# Antibody Fv variants against Peptoclostridium acidaminophilum thioredoxin

Target, thioredoxin: MSALLVEIDKDQFQAEVLEAEGYVLVDYFSDGCVPCKALMPDVEELAAKYEGKVAFRKFNTSSARRLAISQKILGLPTITLYKGGQKVEEVTKDDATRENIDAMIAKHVG

Starting Fv, numbered sequentially along each chain: VH: EVTLKESGPALVKPTQTLTLTCTFSGFSLTADDGNFGWIRQPPGKALEWLANIYYDDEKEYNPSLKNRLTISKDTSKNQVVLTMTNMDPVDTATYYCARLLYYIFGVWGQGTMVTVSS VL: DIQMTQSPSSLSASVGDRVTITCLASEDISSLLAWYQQKPGKAPKLLIYAADILASGVPSRFSGSGSGTDYTLTISSLQPEDFATYYCQQVYSEALTFGGGTKVEIK

Predicted structure:
């Protein structure tokens, strides 16, 4: 089992995402988001593919609604790539596919 | 497409209890789309938030009105219900339901006018 | 409760004018602020959330800015359909509060 897609909560978000120096991908989901759950296995496989280049995190928005709007997340699923604590690109809703996520990451990390 | 429609009495007498129903379609109550709020607006005045209910049945109320308000969902009818006790003429307003994502009101019903008078 | 003070309460402007509306929070709300537009007899419509993000379908002449306690809605070139009342709303605290509104009228 891959432990490479790590769940973080609102208390960890600052340190794990905003203060991280490298690339971090955040998989935003909620308890009621069926497409988010369906996408999760693909994100886990991408975490293995990019191990050592991108840190993969998942974040449950159900318990942190204010943090979600502060990160400008208004639709799910949303997969956001950060570099040095700043958003560089994201894919949302119907655009959040394995192919689009892989292309997004490859564009930035080579 | 999400739609919302408020329904309830147009006229209520002082001291009576107001019950308003918001009927919605275009999404499931068990998803992130299942979060709703009520807002009112007295004629010619600003908006006032009343209550929110979330997909997991967590509820939040305006503290100044908390003792008068109850919000609930009826999932079998796709409805959100607001009850407000001890109505007074100052409660005369248009009452809106809205769908929220997180704490923002992204989709609003057209509103229903409630007049409180003898 | 966090008090939201909008200014001005009303203004008159001509088509093509640049219009600014301010919203002052009684304490730091960390950019957790939304703007709504309301036309007479209609429900409010979300314009901006998180202080500076345009909602889907909102024209680019609308913009939001600010941080801390001070926030601004700007219409870069006023159009006839923009004559309306505008409300800010903080979403920082559990007691959600709106500003008093700013009515934008034709000059």
């Amino acid at each position: 089992m891959s432990a490479l897609l790590v769940e973080i909560d609102k208390d960890q978000f600052q340190a794990e995402v905003l203060e991280a120096e490298g690339y971090v991908l955040v998989d935003y989901f909620s308890d009621g988001c069926v497409p988010c759950k369906a996408l999760m296995p693909d994100v886990e496989e991408l975490a293995a593919k990019y191990e050592g280049k991108v840190a993969f995190r998942k974040f449950n928005t159900s318990s942190a609604r204010r943090l979600a709007i502060s990160q400008k997340i208004l639709g799910l699923p949303t997969i956001t790539l950060y570099k040095g604590g700043q958003k560089v690109e994201e894919v949302t809703k119907d655009d959040a596919t394995r192919e689009n996520i892989d292309a997004m990451i490859a564009k930035h990390v080579g | 497409e999400v739609t919302l429609k408020e329904s309830g009495p147009a006229l209520v007498k002082p001291t009576q209890t107001l019950t308003l129903t918001c009927t919605f379609s275009g999404f499931s109550l068990t998803a992130d789309d299942g979060n709703f709020g009520w807002i009112r607006q007295p004629p010619g005045k600003a908006l006032e938030w009343l209550a929110n209910i979330y997909y997991d049945d967590e509820k939040e109320y305006n503290p100044s009105l908390k003792n008068r308000l109850t919000i609930s969902k009826d999932t079998s009818k796709n409805q959100v219900v607001l009850t407000m006790t001890n109505m007074d003429p100052v409660d005369t307003a248009t009452y809106y339901c809205a769908r929220l994502l997180y704490y923002i009101f992204g989709v609003w019903g057209q509103g229903t006018m409630v007049t409180v008078s003898s | 409760d966090i008090q939201m003070t909008q200014s001005p309460s009303s203004l008159s402007a001509s088509v093509g004018d640049r219009v600014t509306i301010t919203c002052l929070a009684s304490e730091d709300i960390s950019s957790l602020l939304a703007w709504y537009q309301q036309k007479p007899g209609k429900a409010p419509k979300l314009l901006i959330y998180a202080a500076d993000i345009l909602a889907s379908g909102v024209p680019s002449r609308f913009s939001g800015s600010g941080s801390g306690t001070d926030y601004t809605l700007t219409i870069s070139s006023l159009q006839p359909e923009d004559f309306a009342t505008y409300y800010c709303q903080q979403v920082y605290s559990e007691a959600l509060t709106f500003g008093g509104g700013t009515k934008v009228e034709i000059k």

All structures and binding effects described here are computed, and none is measured.

## CDR contacts near target L74, G32 and the helical face

With VL A50→M, the Fv likely ranks below the starting design, which stays the baseline. In CDR-L2, alanine rests against target K72, whereas methionine reaches target L74. VH L101 loses L74, and VH Y102 leaves target R65 and I69 for L74 and G75. The longer side chain may displace CDR-H3, at a cost that a new salt bridge from VH E60 to target R66 does not repay.

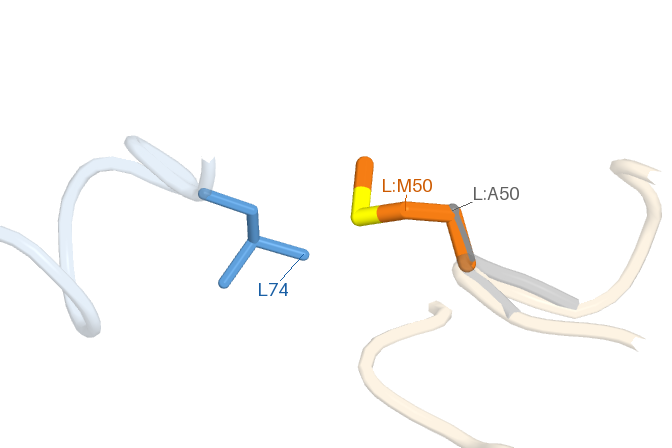
VL A50→M beside target L74, with the old binder laid onto the new pose, the old side chain gray, the new one orange and the target blue. These views use one predicted model apiece and draw its polar contacts as dashes; the text goes by what most predictions agree on, which may be fewer bonds.

VH A31→H appears to leave predicted binding unchanged and is not retained. This CDR-H1 alanine only grazes target G32, and histidine lies against target P35, a contact that seems to add little.

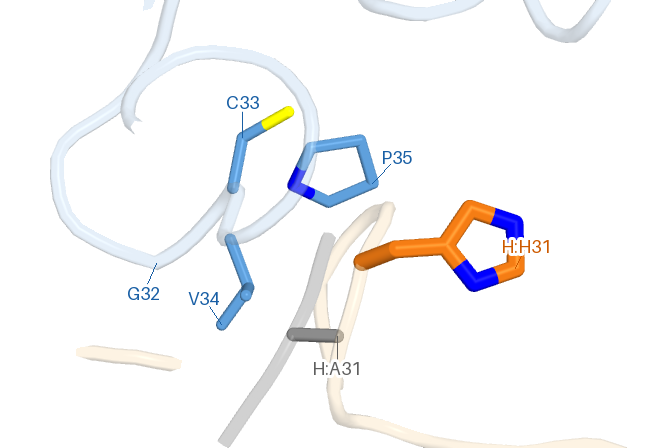
VH A31→H with target G32, C33, V34 and P35, the old binder overlaid on the new pose.

If VH Y55→W and VH Y102→G were made, binding would probably be severely compromised. In the baseline, VH Y55 of CDR-H2 contacts target D31 and hydrogen-bonds to S62, while VH Y102 of CDR-H3 covers the target's helical T61, R65, A68 and I69. The candidate cannot be placed reliably. Losing that broad aromatic contact is a plausible cause, but neither mutation is tested alone.

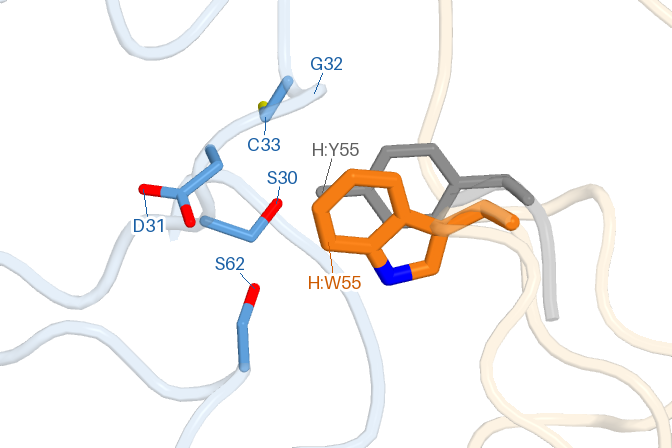
VH Y55→W with target S30 to C33 and S62, the old binder overlaid on the new pose.

Predicted affinity after VH T30→Y and VL L32→Y stands below the baseline's. VH T30 in CDR-H1 merely brushes target G32, whereas VL L32 in CDR-L1 sits against target R66, I69 and S70. Both mutations add bulk, but the modelled pose is too uncertain to explain the loss.

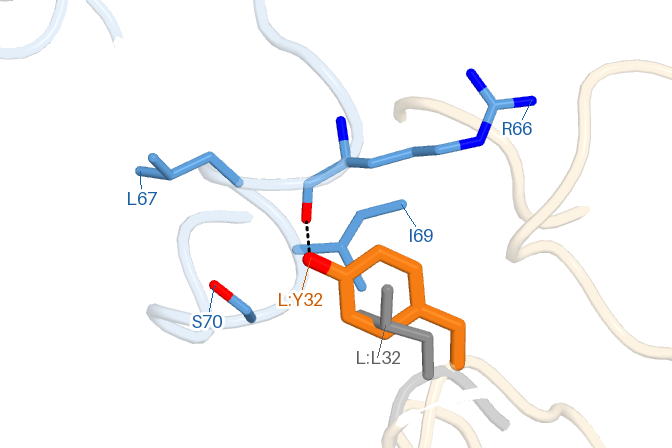
VL L32→Y with target R66, L67, I69 and S70.

With VH Y102→F and VL A50→P, the candidate likely ranks below the baseline. The phenylalanine, lacking tyrosine's hydroxyl, lies on target L74 and G75 instead of the helical face, and the proline touches target L74 as well as K72. The pose shifts: VH D32 gains hydrogen bonds to the target backbone and VH E60 replaces VH D56 in pairing with target R65, but VH L101 and Y103 lose target L74 and R66, respectively. Either mutation could drive this.

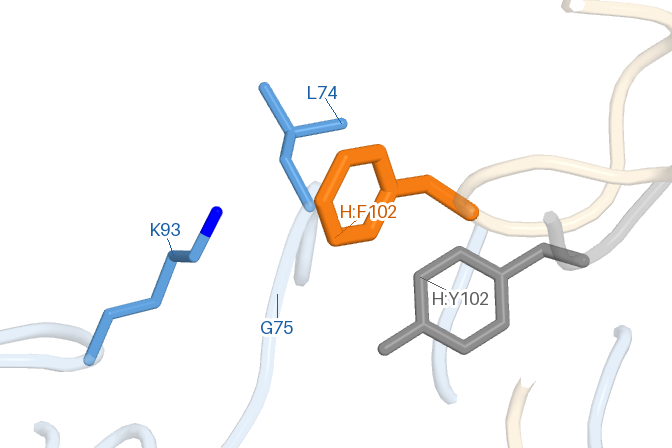
VH Y102→F with target L74, G75 and K93, the old binder overlaid on the new pose.

VH I104→L with VL A55→M is predicted to improve binding greatly, and this candidate becomes the baseline. In CDR-H3, leucine skims target I69 and L74 as isoleucine does. In CDR-L2, methionine reaches target L74, where alanine has no stable contact. VH Y102 also gains target I73 and L74 and a hydrogen bond to the I73 backbone, although VH D56 loses its salt bridge to target R65. Fuller burial of the hydrophobic L74 may explain the gain, which belongs to the pair.

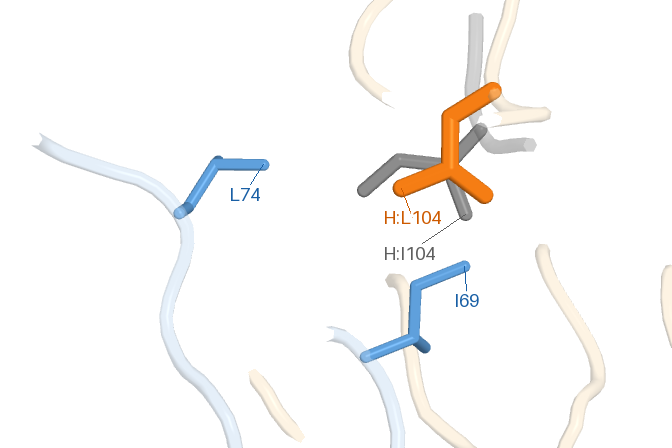
VH I104→L with target I69 and L74.

## The target's S30 loop and arginines R65 and R66

If VH A31→S and VL E94→D were made, binding would probably be unaffected, so the baseline stands. Serine loses alanine's faint contact with target G32. In CDR-L3, aspartate forms a salt bridge with target R66, which glutamate hardly reaches. Losses elsewhere, including the bridge from VH E58 to target R65, may offset it.

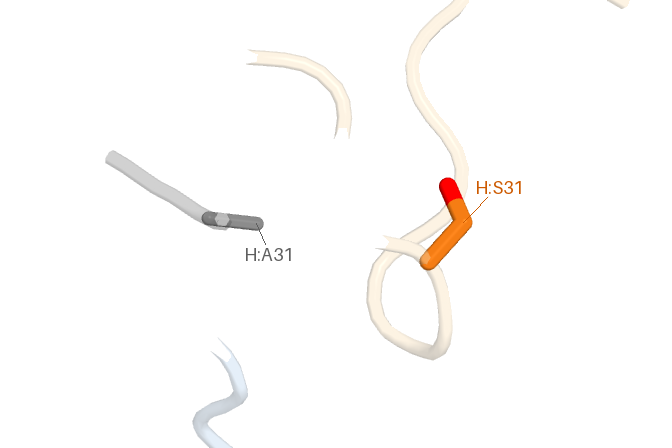
VH A31→S, the old binder overlaid on the new pose, with no target residue near enough to draw.

Computed affinity after VH D32→K falls far below the baseline's. This CDR-H1 aspartate hydrogen-bonds to target S30, S62 and the D31 backbone, and with lysine no dependable pose emerges. A long, positively charged side chain may fit poorly among groups that donate hydrogen bonds to a carboxylate.

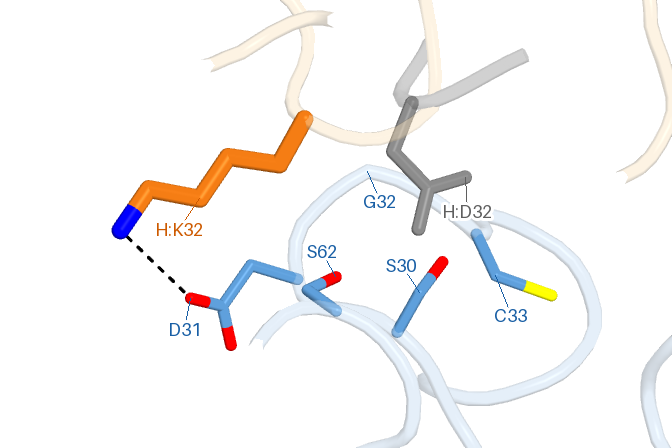
VH D32→K with target S30 to C33 and S62.

With VH Y54→W and VL Y92→E, the Fv likely ranks alongside the baseline, and neither is kept. Either aromatic ring in CDR-H2 lies against target R65. VL position 92 in CDR-L3 bonds to target R66 through its backbone, which may explain why the swap is tolerated. VH Y102 trades its hydrogen bond to target I73 for one to T61.

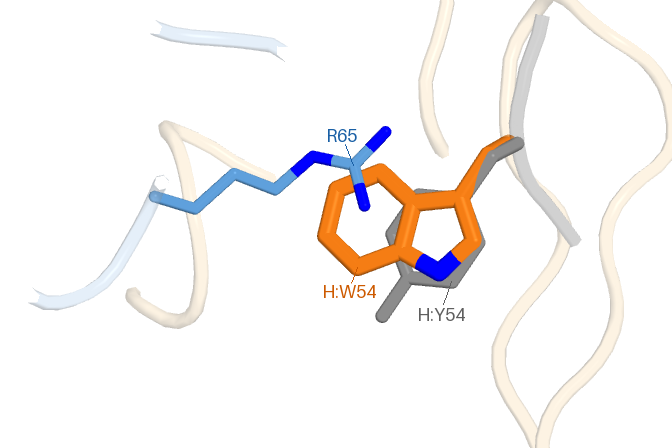
VH Y54→W with target R65.

VH D32→G with VL Y49→V appears to have no effect on modelled binding and is not carried forward. Glycine gives up the aspartate's hydrogen bonds, though the VH A31 backbone picks up target S30. Valine preserves the framework tyrosine's contact with target L74. The aspartate thus seems dispensable here, suggesting that lysine's penalty involves more than lost bonds.

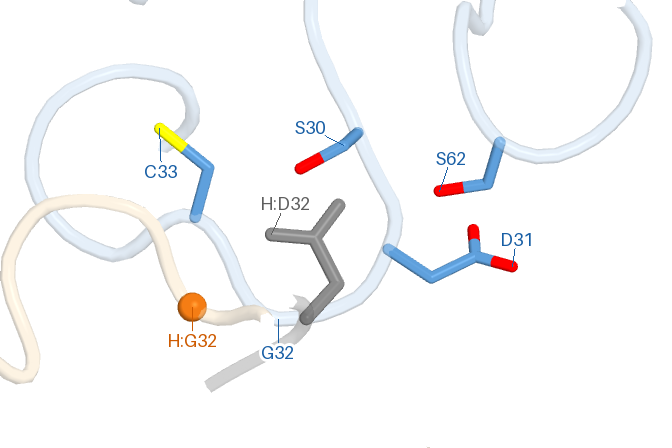
VH D32→G with target S30 to C33 and S62.

## The target's helical face and K72

If VH Y103→W and VL L32→W were made, binding would probably stay much the same, and the baseline is kept. The pose, however, differs. VH Y103 in CDR-H3 contacts target R65 and R66, whereas its replacement covers T61, R65 and A68 and bonds to the S62 backbone. VL W32 keeps target I69 but exchanges R66 and S70 for A68 and K72 to L74. The larger rings seem to find an alternative fit of similar quality.

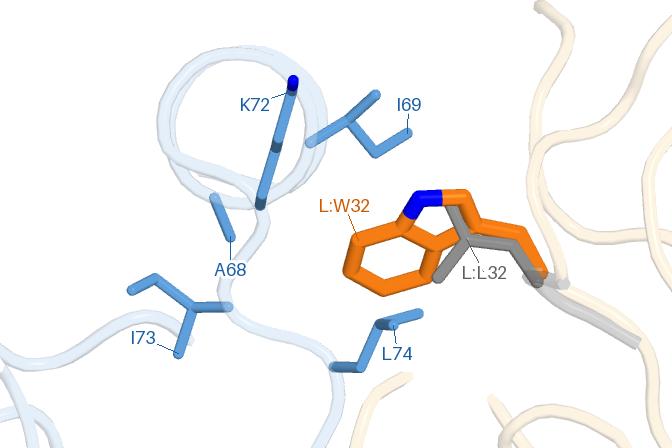
VL L32→W with target A68, I69 and K72 to L74, the old binder overlaid on the new pose.

Expected affinity after VH Y102→Q and VH Y103→Q stands below the baseline's. VH Q102 retains target A68, I69 and L74 but loses T61, R65 and I73, including the backbone hydrogen bond. VH Q103 retains target R65 but loses R66. Flexible polar side chains at both positions probably cover this surface less well than rings.

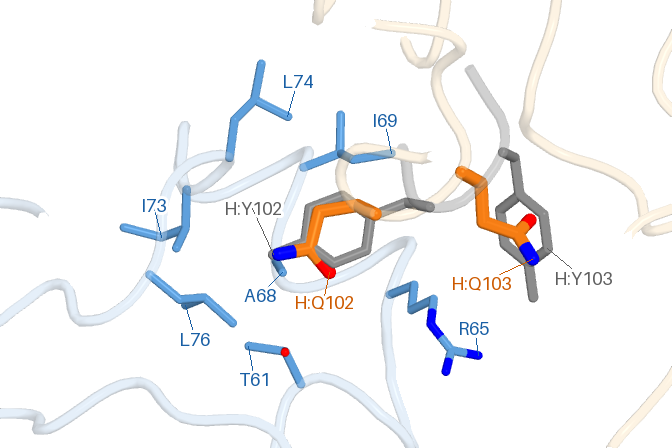
VH Y102→Q and VH Y103→Q with target T61, R65, A68, I69, I73, L74 and L76.

With VH Y54→F, the candidate likely ranks slightly above the baseline and replaces it. The ring still rests on target R65, so the hydroxyl seems unnecessary. VH Y102 loses its packing against target I73, and the contacts do not explain the small gain.

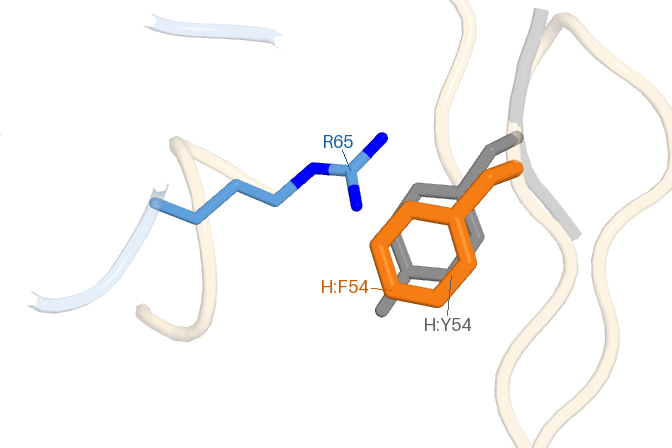
VH Y54→F with target R65.

VH Y102→Q with VH Y103→L appears to leave computed binding level, and the tyrosines stay. Glutamine keeps only target I69 and L74, but leucine holds both target R65 and R66, while VH D33 takes over from VH D32 at target S30 and G32. Comparison with the double glutamine suggests that nonpolar packing along the arginines matters at VH position 103, although the baselines differ.

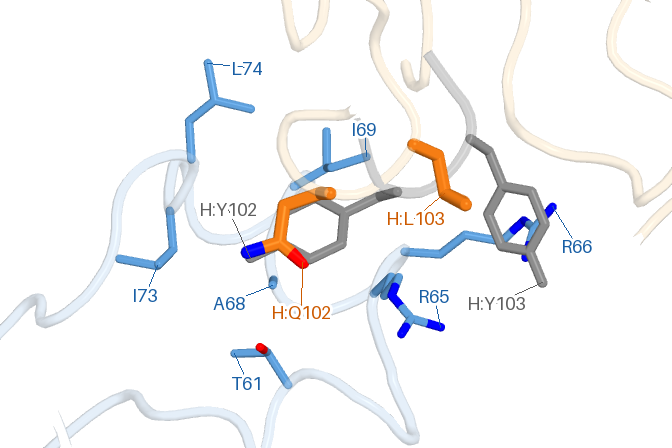
VH Y102→Q and VH Y103→L with target T61, R65, R66, A68, I69, I73 and L74.

Making VL I53→S and VL E94→D would probably improve binding, and both enter the baseline. In CDR-L2, serine replaces nonpolar contact with target K72 by a hydrogen bond, which suits a lysine's charged tip. Aspartate again turns a marginal contact with target R66 into a salt bridge. Because VL E94→D brings no predicted gain alongside VH A31→S, VL S53 may contribute, but no candidate isolates it.

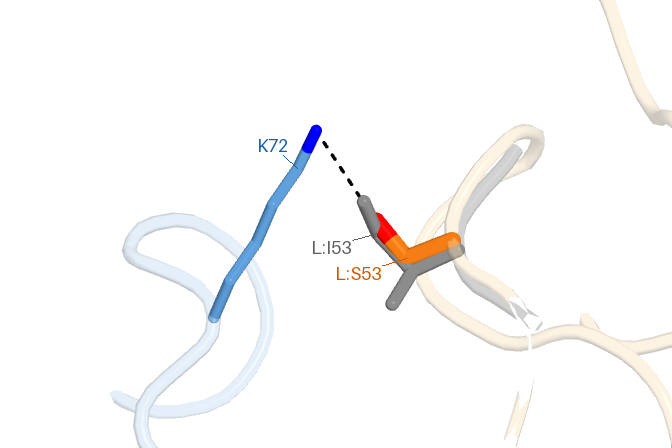
VL I53→S with target K72.

Predicted affinity after VH F54→E and VL Y92→D lies below the baseline's. Glutamate keeps contact with target R65 and adds a salt bridge, and aspartate preserves the backbone bond to target R66. Elsewhere, VH D32 comes close to the like-charged target D31. That repulsion, the lost ring or the cost of desolvating new carboxylates could outweigh the bridge.

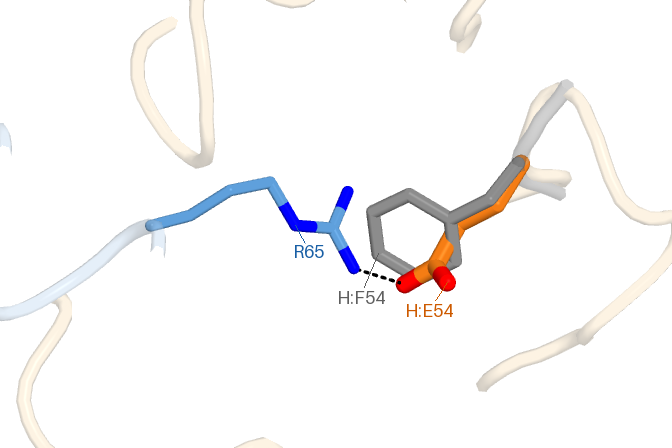
VH F54→E with target R65.

## The CDR-H1 and CDR-H2 edge

With VH A31→S and VH D32→E, the Fv likely ranks level with the baseline, which is retained. Neither residue at VH position 31 engages the target steadily. Glutamate keeps the hydrogen bond to target S30 and adds one to S62, without evident benefit.

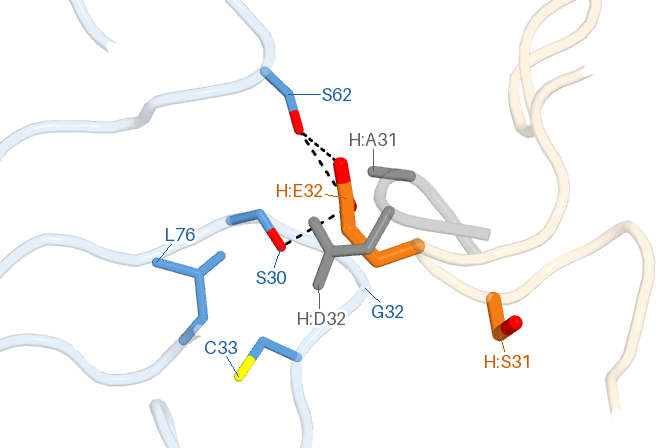
VH D32→E and VH A31→S with target S30, G32, C33, S62 and L76, the old binder overlaid on the new pose.

VH D56→N appears not to alter predicted binding and is not adopted. In this background, neither side chain at this CDR-H2 position makes a lasting target contact. The hydrogen bond from VL S53 to target K72 disappears, which cautions against giving that bond much weight.

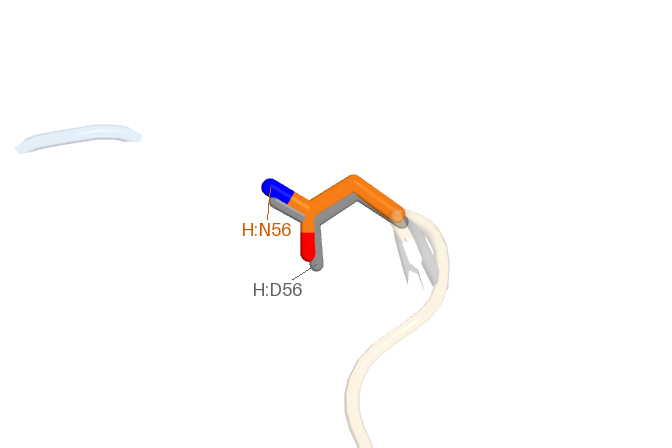
VH D56→N, with no target residue near enough to draw.

## The interface as a whole

The best design carries VH Y54→F and I104→L with VL I53→S, A55→M and E94→D. It has a confidently modelled interface and is predicted to bind far better than the starting Fv.

Its sequence: VH: EVTLKESGPALVKPTQTLTLTCTFSGFSLTADDGNFGWIRQPPGKALEWLANIFYDDEKEYNPSLKNRLTISKDTSKNQVVLTMTNMDPVDTATYYCARLLYYLFGVWGQGTMVTVSS VL: DIQMTQSPSSLSASVGDRVTITCLASEDISSLLAWYQQKPGKAPKLLIYAADSLMSGVPSRFSGSGSGTDYTLTISSLQPEDFATYYCQQVYSDALTFGGGTKVEIK

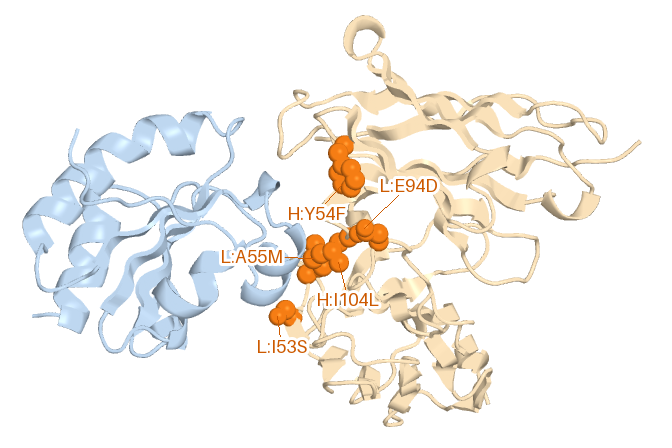
The final complex, with the target pale blue, the binder pale orange and side chains that differ from the start as orange spheres.

The predictions favor hydrophobic cover over target I69 and L74. VH L101, VL Y49 and VL M55 surround L74, VH L104 and VL L32 meet I69, and VH Y102 spans both while bonding to the target I73 backbone. Along target R65 and R66, they favor an aromatic residue at VH 54, phenylalanine by a small margin, and an aromatic residue or leucine at VH 103. Polar partners complete the site: the backbone of VL 91 to 93 and an aspartate at VL 94 hold target R66, while VL D52 and a small polar residue at VL 53 meet target K72.

The predictions disfavor lysine at VH 32 and methionine in place of the small VL A50. On the weaker evidence of paired mutations, they also disfavor glycine at VH 102 with tryptophan at VH 55, phenylalanine at VH 102 with proline at VL 50, glutamine at both VH 102 and 103, tyrosine at both VH 30 and VL 32, and acidic residues at both VH 54 and VL 92. Extra contacts from CDR-H1 bring no expected advantage.